A nanobody against a Chitinophaga GIY-YIG nuclease family protein

The surface this nanobody covered, on a GIY-YIG nuclease family protein from Chitinophaga, had three parts: a short acidic strand, the loop leading out of it, and a helix with leucines set among charged side chains. All the structures and binding effects described here were computed, and none was measured.

The target sequence: MKSKKELKDAYRQMTFRMGVFRLRNKKDNRVWIHHSMDLDRAWNSVRLQLQSDRHPNAALQEDWNRLGEENFMYEIVEELEDTRDPAVDYKKEVQALYKLCLEELQPYQDRGYHQQKS

The starting nanobody: EVQLVESGGGLVQPGGSLTLSCAASGFTSTPYYMAWYRQAPGKKRELVAGVFIGGSTDYMDSVKGRFTISRDNAKNSVYLQMNSLRAEDTAVYYCAAGVRERKFRKYWGQGTLVTVSS

Folding the sequences together gives this model.
């Protein structure tokens, strides 16, 4: 029924939820935020990293190991609207949205797991 | 209805200056992010400069020191002062405004042409 061309066309028609998500420590409300071109799959990817002791943020990994998965929440911070404009680079737009979320949330020190640049 | 109207484009010699203006209307709240993008023929639209509601700015590397972005939150207006213009700056310049609705959405102006040529 479906040709290779039809499968490629269907994939291109798929709408991915893009934006910024966070993982929140329920004990102290510290957050780790990141961007994703596919918010629906981001949690599984991050959870696999944390479960395998391979997450690049050492402080988050340490708290995950100590407190356990049940003490963390996955939350969408901001979703980027996909207007399907071919002139727009949505990867760069998601990264710009991430910078905005960093400025709003200030997830450093007692507020989160990020290191403040300069 | 949301509208962004650019003005100030034109023909200028290398080393010259132009000021672009963008008047935004129809927003129910102050845009979180306003920006200038540009698009040369056959290329993707690229961020030139952006300014957040709190006043922090971001510039593409090739315009740092030559271009200055500013905004007037009371008028929902954004400006781009372009100095030391080069032939490579020739493009259609688009105003953009990012607002938080149900999702984060960016609105675009119609564009104003800047030509840098002898």
């Amino acid at each position: 029924m479906k040709s290779k061309k039809e499968l490629k066309d269907a994939y291109r028609q798929m709408t991915f939820r893009m934006g910024v998500f966070r993982l929140r420590n329920k004990k102290d409300n510290r957050v780790w935020i990141h961007h994703s071109m596919d918010l629906d799959r981001a949690w599984n990817s991050v959870r696999l990293q944390l479960q395998s002791d391979r997450h690049p943020n050492a402080a988050l990994q340490e708290d995950w190991n100590r407190l356990g998965e049940e003490n963390f929440m996955y939350e969408i911070v901001e979703e980027l609207e996909d207007t399907r404009d071919p002139a727009v680079d949505y990867k760069k737009e998601v990264q710009a949205l991430y910078k905005l979320c960093l400025e709003e949330l200030q997830p450093y020190q007692d507020r989160g797991y990020h290191q403040q640049k300069s | 209805e949301v509208q962004l109207v650019e003005s100030g484009g034109g023909l200028v010699q290398p080393g010259g200056s132009l000021t672009l203006s963008c008047a935004a209307s129809g927003f129910t709240s102050t845009p979180y992010y306003m920006a200038w993008y540009r698009q040369a023929p056959g290329k993707k639209r690229e961020l030139v400069a952006g300014v957040f509601i709190g006043g922090s700015t971001d510039y593409m590397d090739s315009v740092k020191g030559r271009f200055t972005i500013s905004r007037d939150n009371a008028k929902n207006s954004v400006y781009l002062q372009m100095n030391s213009l080069r032939a490579e700056d020739t493009a259609v310049y688009y105003c953009a405004a990012g607002v938080r609705e149900r999702k984060f959405r960016k609105y675009w102006g119609q564009g104003t042409l800047v030509t840098v040529s002898s």

Numbering runs sequentially along each chain and follows no antibody scheme. At the start, the binder's CDR3 lay along the strand, where the backbone of its F104 hydrogen-bonded to those of target E79 and E81. Its R100, K103 and K106 paired with target glutamates, while CDR1 and CDR2 met the helix. In each round, a script made one or two substitutions in the best design so far, the incumbent, and the variant was compared with it.

Round one tried Y32W in CDR1, where the tyrosine rested against target L100 and E104. The substitution was predicted to boost binding, and it was carried forward. The tryptophan kept both neighbours, reached target C101 and formed a hydrogen bond with E104. Its larger ring system probably covered more of the helix's nonpolar face.

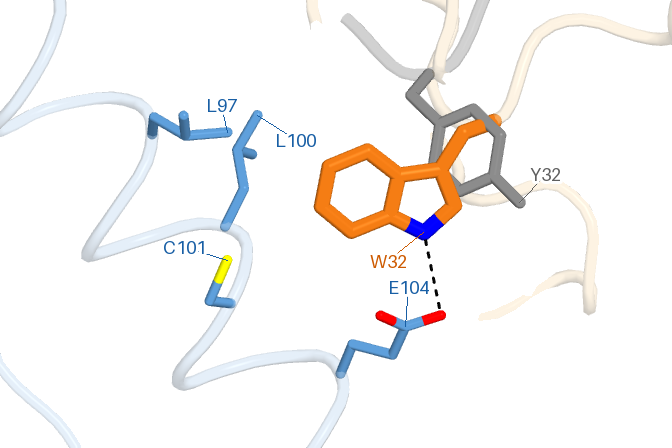
Y32W beside target L97, L100, C101 and E104, with the old side chain gray, the new one orange and target residues blue. The close-ups each come from a single predicted structure, whose polar contacts are dashed; the description keeps to bonds found in a majority of the models.

Round two turned to CDR3 with F104M. Besides its backbone hydrogen bonds, the phenylalanine had its ring against target L97 and L100. Methionine was predicted to diminish binding greatly, so the incumbent stayed. The variant could not be placed reliably on the target. A thin, flexible chain may have been a poor replacement for a rigid ring beside those leucines.

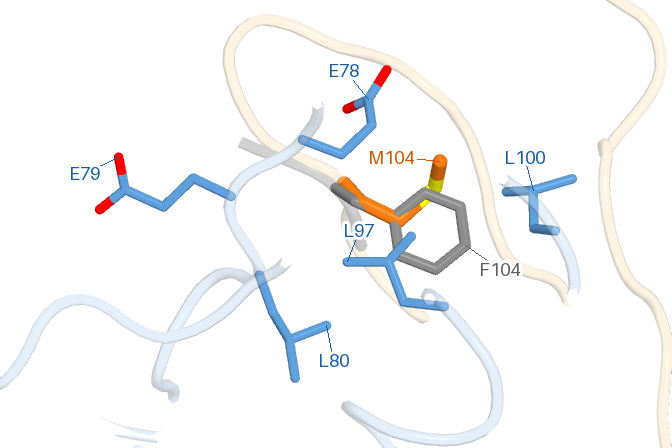
F104M near target E78, E79, L80, L97 and L100.

Round three combined F52I and F104Y. The binder's F52, in CDR2, touched target L100 and E103, and its F104 lay against L97 and L100. Together the substitutions were predicted to boost binding, and both entered the incumbent. The isoleucine touched only E103, while the tyrosine kept the backbone bonds and sat against target L80 and L97. Binder D58 also gained a salt bridge to target K99. Since the two changes arrived together, neither could take the credit alone.

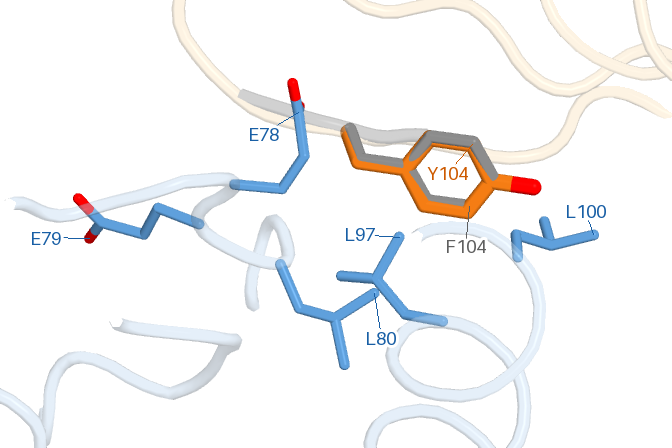
F104Y among target E78, E79, L80, L97 and L100.

In round four, Y104V replaced the ring lying on target L80 and L97 with a short, branched side chain. This was predicted to diminish binding, and the tyrosine remained. Valine preserved the backbone bonds and touched target E78 and L80, but it lost L97. It was probably too short to span the distance from strand to helix.

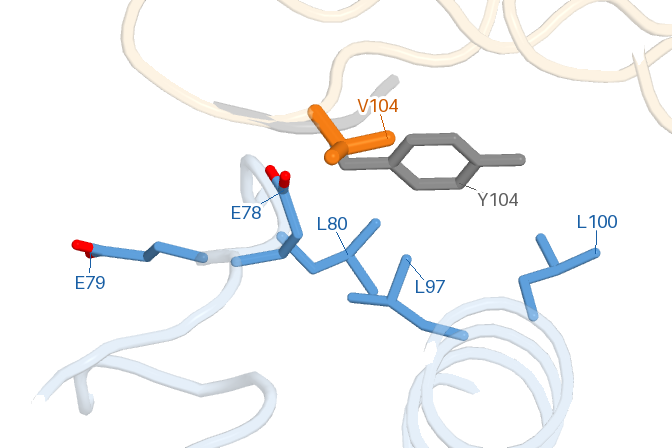
Y104V with target E78, E79, L80, L97 and L100.

Round five paired K103R with Y104F. The binder's lysine lay along target E79 and E81, forming a salt bridge with the former, and its tyrosine touched L80 and L97. The pair was predicted to diminish binding and was dropped. Both new residues kept their predecessors' partners, although binder W32 lost target L97 and binder I52 lost E103. The tyrosine hydroxyl may have mattered, but the contacts did not show how, and the arginine could equally have been responsible.

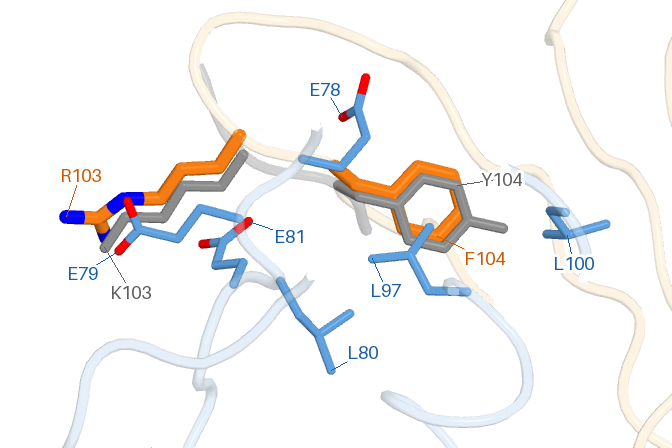
K103R and Y104F beside target E79, L80, E81 and L97.

Round six tested Y33F, removing the hydroxyl from a CDR1 tyrosine that leaned on target L100. Predicted binding was essentially unchanged, and the incumbent stood. Phenylalanine touched the same leucine, which suggested that the ring was enough for this contact.

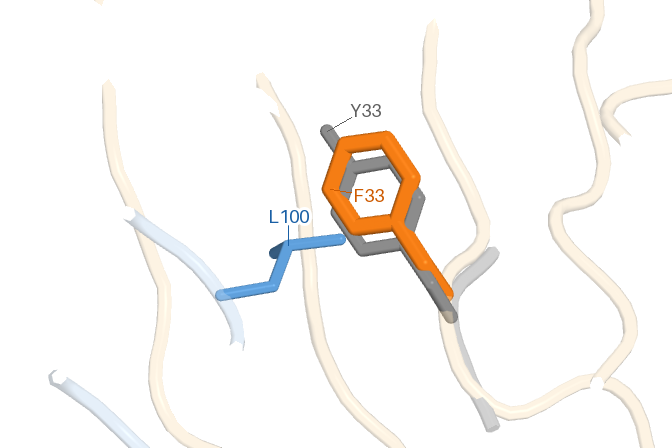
Y33F next to target L100.

Round seven brought W32Y and Y104H together. The tryptophan by then covered target L97, L100, C101 and E104, and the tyrosine met L80 and L97. The combination was predicted to diminish binding sharply and was set aside. No dependable bound structure emerged. Undoing round one plausibly cost something, as might putting a smaller, more polar ring among leucines, but the two effects could not be separated.

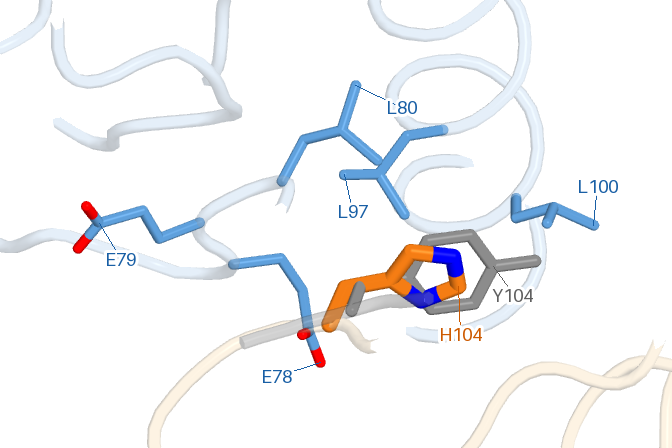
Y104H near target E78, E79, L80, L97 and L100.

Round eight made the substitution R100K in CDR3. The arginine rested on target E78 and formed salt bridges with both E78 on the strand and E104 on the helix. Lysine was predicted to leave binding about where it was, so arginine was retained. The lysine reproduced both bridges, and apparently either long, positive side chain could link the two glutamates.

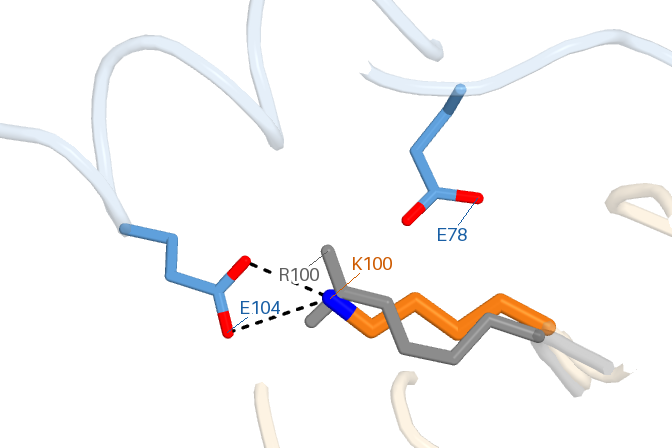
R100K with target E78 and E104.

In round nine, Y104M exchanged the ring against target L80 and L97 for a flexible, sulfur-containing chain. Binding was predicted to diminish greatly, and the variant was discarded. Methionine held the backbone bonds and touched L80, but not L97. As in round two, hydrophobic character alone seemed insufficient, and the ring's shape and stiffness probably counted.

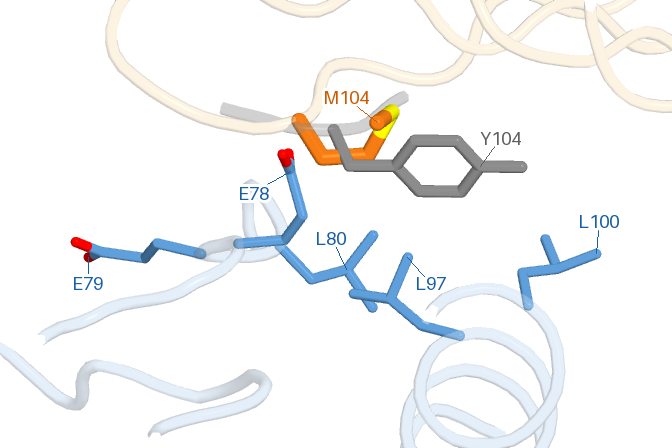
Y104M among target E78, E79, L80, L97 and L100.

Round ten tried K103L, at the binder lysine that ran beside target E79 and E81 and paired with the charge of E79. The prediction showed no appreciable change in binding, and lysine stayed. Leucine touched both glutamates without a salt bridge, and the bridge from binder D58 to target K99 disappeared too. Those charge pairs may have been worth little, as is common when water competes for them.

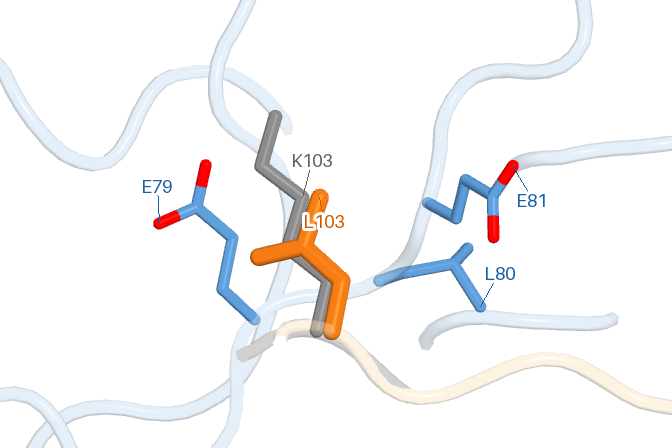
K103L beside target E79, L80 and E81.

Round eleven changed two CDR1 neighbours, with W32H and Y33L. The tryptophan spanned target L97, L100, C101 and E104, and the tyrosine also touched L100. These substitutions were predicted to diminish binding by a wide margin, and neither was kept. Histidine retained L100 and the hydrogen bond to E104 but lost L97 and C101, while the leucine found no lasting partner. Thinner coverage of the helix was the likely cause, though each substitution's share was unknown.

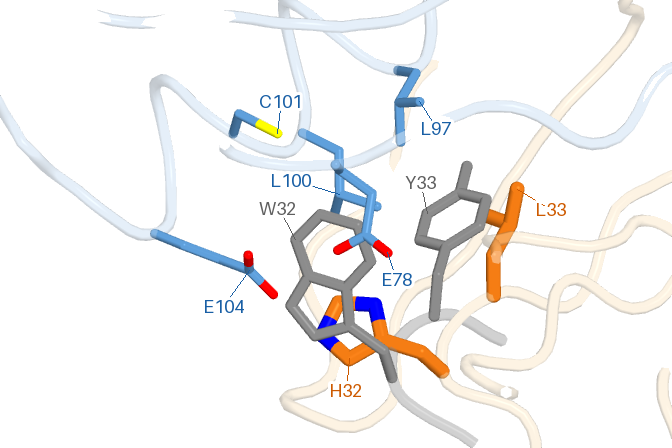
W32H and Y33L with target L97, L100, C101 and E104.

Round twelve introduced R100L, at the arginine linking target E78 and E104. Leucine was predicted to diminish binding severely, leaving the incumbent in place. It still touched E78, but both salt bridges were gone. Set beside the tolerated lysine, this suggested that positive charge mattered much more at binder position 100 than at 103.

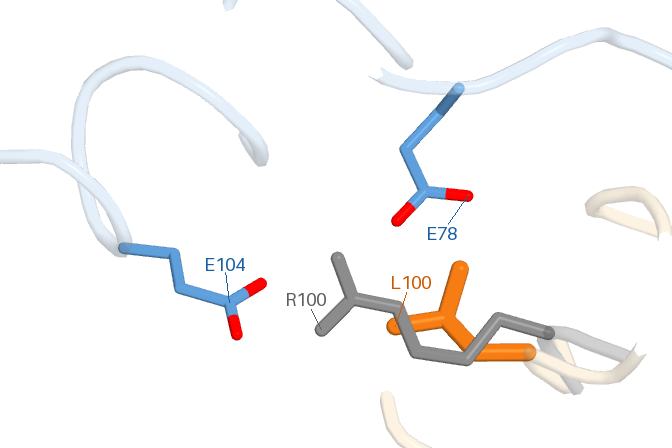
R100L near target E78 and E104.

In round thirteen, R100W put a large aromatic group in place of that same doubly bridged arginine. This too was predicted to diminish binding greatly, and it was rejected. The model settled on no trustworthy arrangement, so new contacts could not be assigned. Added surface presumably could not replace a charge between two carboxylates.

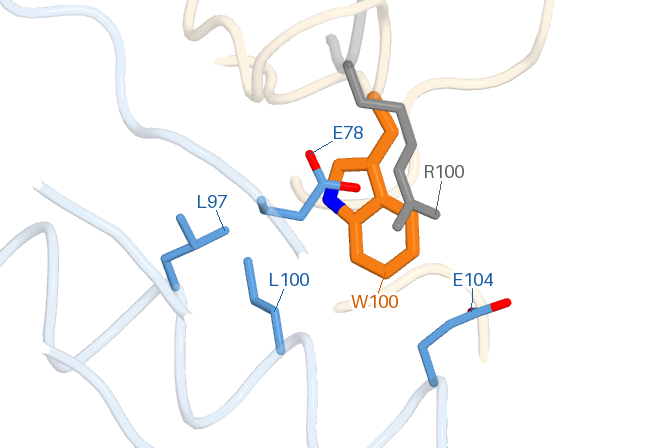
R100W beside target E78, L97, L100 and E104.

Round fourteen tested Y104K, at the tyrosine whose backbone paired with target E79 and E81 and whose ring met L80 and L97. The substitution was predicted to diminish binding sharply and went no further. The variant had no reliable bound position. Although glutamates were close by, the side chain's own neighbours had been leucines, which would probably accommodate a charge poorly.

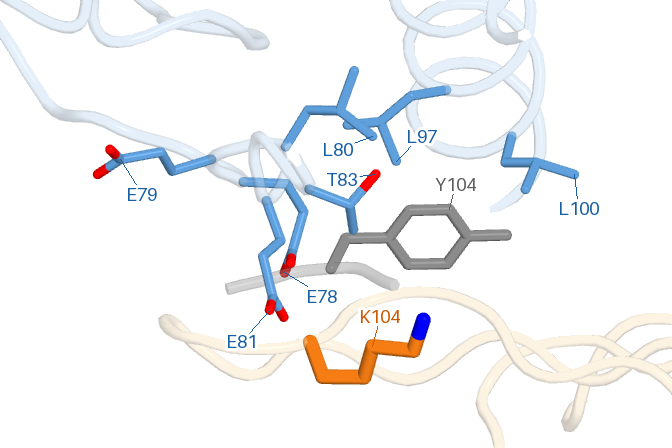
Y104K laid onto the earlier design's pose, with target E79, L80, E81, L97 and L100.

Round fifteen tried R100Y, again replacing the binder's link between target E78 and E104. Tyrosine was predicted to diminish binding heavily, so arginine remained. Here, too, the bound structure was uncertain. A hydroxyl can hydrogen-bond to glutamate, but all three neutral replacements had fared poorly, which strengthened the case for a full positive charge.

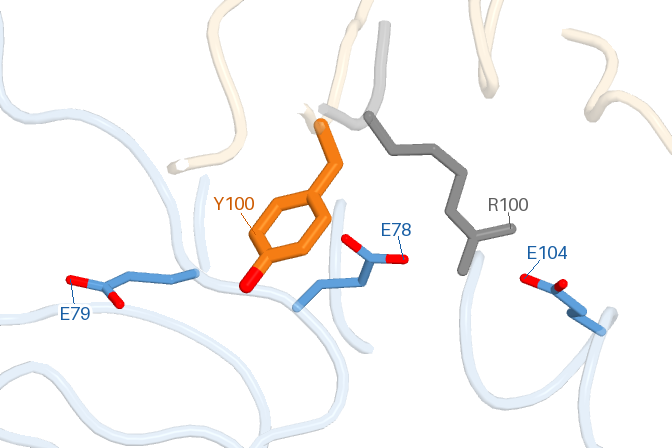
R100Y with target E78, E79 and E104.

Round sixteen made the substitution W32M, where the indole covered target L97, L100, C101 and E104. Binding was predicted to diminish, and tryptophan was kept. Methionine touched only L100, and the hydrogen bond from binder S56 to target E103 was also lost. A narrow chain apparently could not cover the helix as a broad ring did.

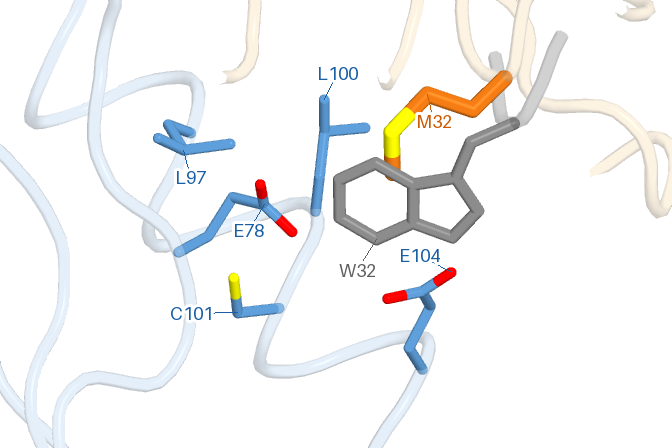
W32M near target E78, L97, L100, C101 and E104.

Round seventeen tried I52S in CDR2, where the isoleucine's only partner was target E103. Serine was predicted to boost binding greatly, and the variant became the incumbent. Its hydroxyl hydrogen-bonded to E103, probably suiting the carboxylate better than a hydrocarbon had. Elsewhere, binder Y104 gained target L100, and binder Y37 hydrogen-bonded to target E93, though both contacts had also appeared in poorer variants. Binder W32 lost its hydrogen bond to E104, suggesting that this bond was dispensable.

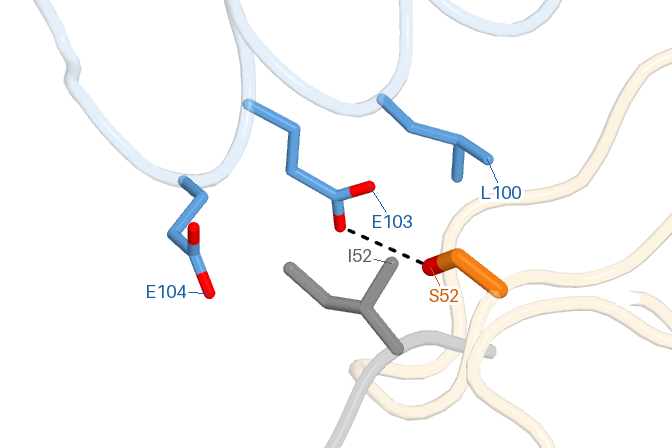
I52S beside target L100, E103 and E104.

Round eighteen applied W32K to the new incumbent, whose tryptophan touched target E78, L97, L100, C101 and E104. Lysine was predicted to diminish binding and was not adopted. It formed a salt bridge with E104 but gave up the ring's packing, and one charge pair seemingly could not repay that loss.

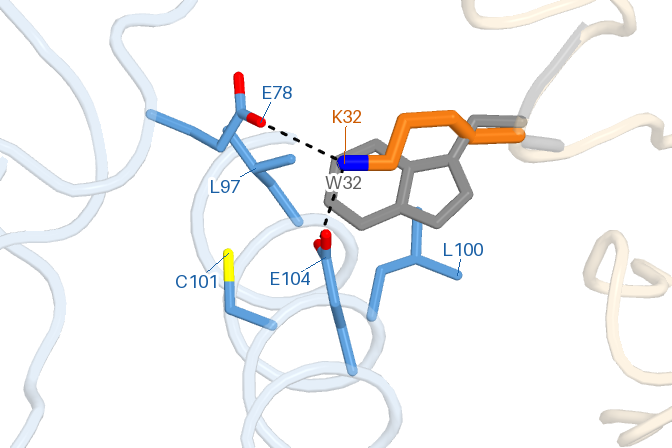
W32K with target E78, L97, L100, C101 and E104.

The best design overall came from round seventeen. Relative to the start it carried Y32W, F52S and F104Y, which together were predicted to boost binding greatly, and its interface was modelled with confidence.

Its sequence: EVQLVESGGGLVQPGGSLTLSCAASGFTSTPWYMAWYRQAPGKKRELVAGVSIGGSTDYMDSVKGRFTISRDNAKNSVYLQMNSLRAEDTAVYYCAAGVRERKYRKYWGQGTLVTVSS

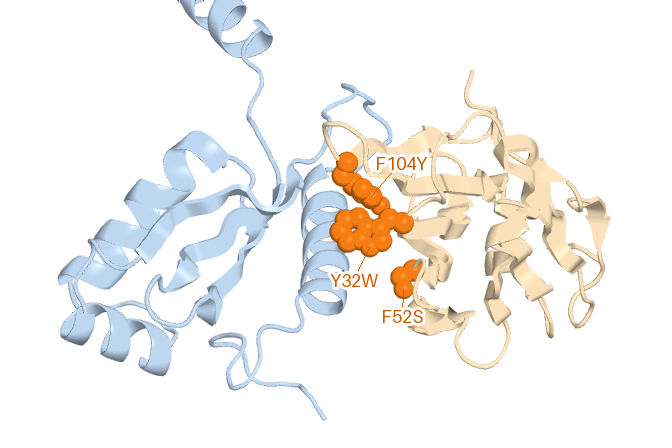
The whole final complex, with the target pale blue, the binder pale orange and the side chains that differ from the start as orange spheres.

What the predictions favored came down mainly to four binder positions. Position 32 did best with tryptophan, spread across the target helix around L97, L100 and C101. Position 52 did best with serine, a small hydrogen-bond donor for target E103. Position 100 needed a positive side chain, arginine or lysine, between target E78 and E104. Position 104 favored a six-membered aromatic ring, tyrosine in the best design, lying against the target's leucines while its backbone paired with E79 and E81. There was more freedom at binder position 33, which accepted phenylalanine, and at 103, which accepted leucine.

The predictions argued against smaller side chains at binder position 32, hydrophobic bulk at 52, neutral residues at 100, and short, flexible or charged residues at 104. They also gave no support to adding positive charge simply because the site was acidic. They favored a charge where it could reach both E78 and E104, and broad rings where the target offered leucines.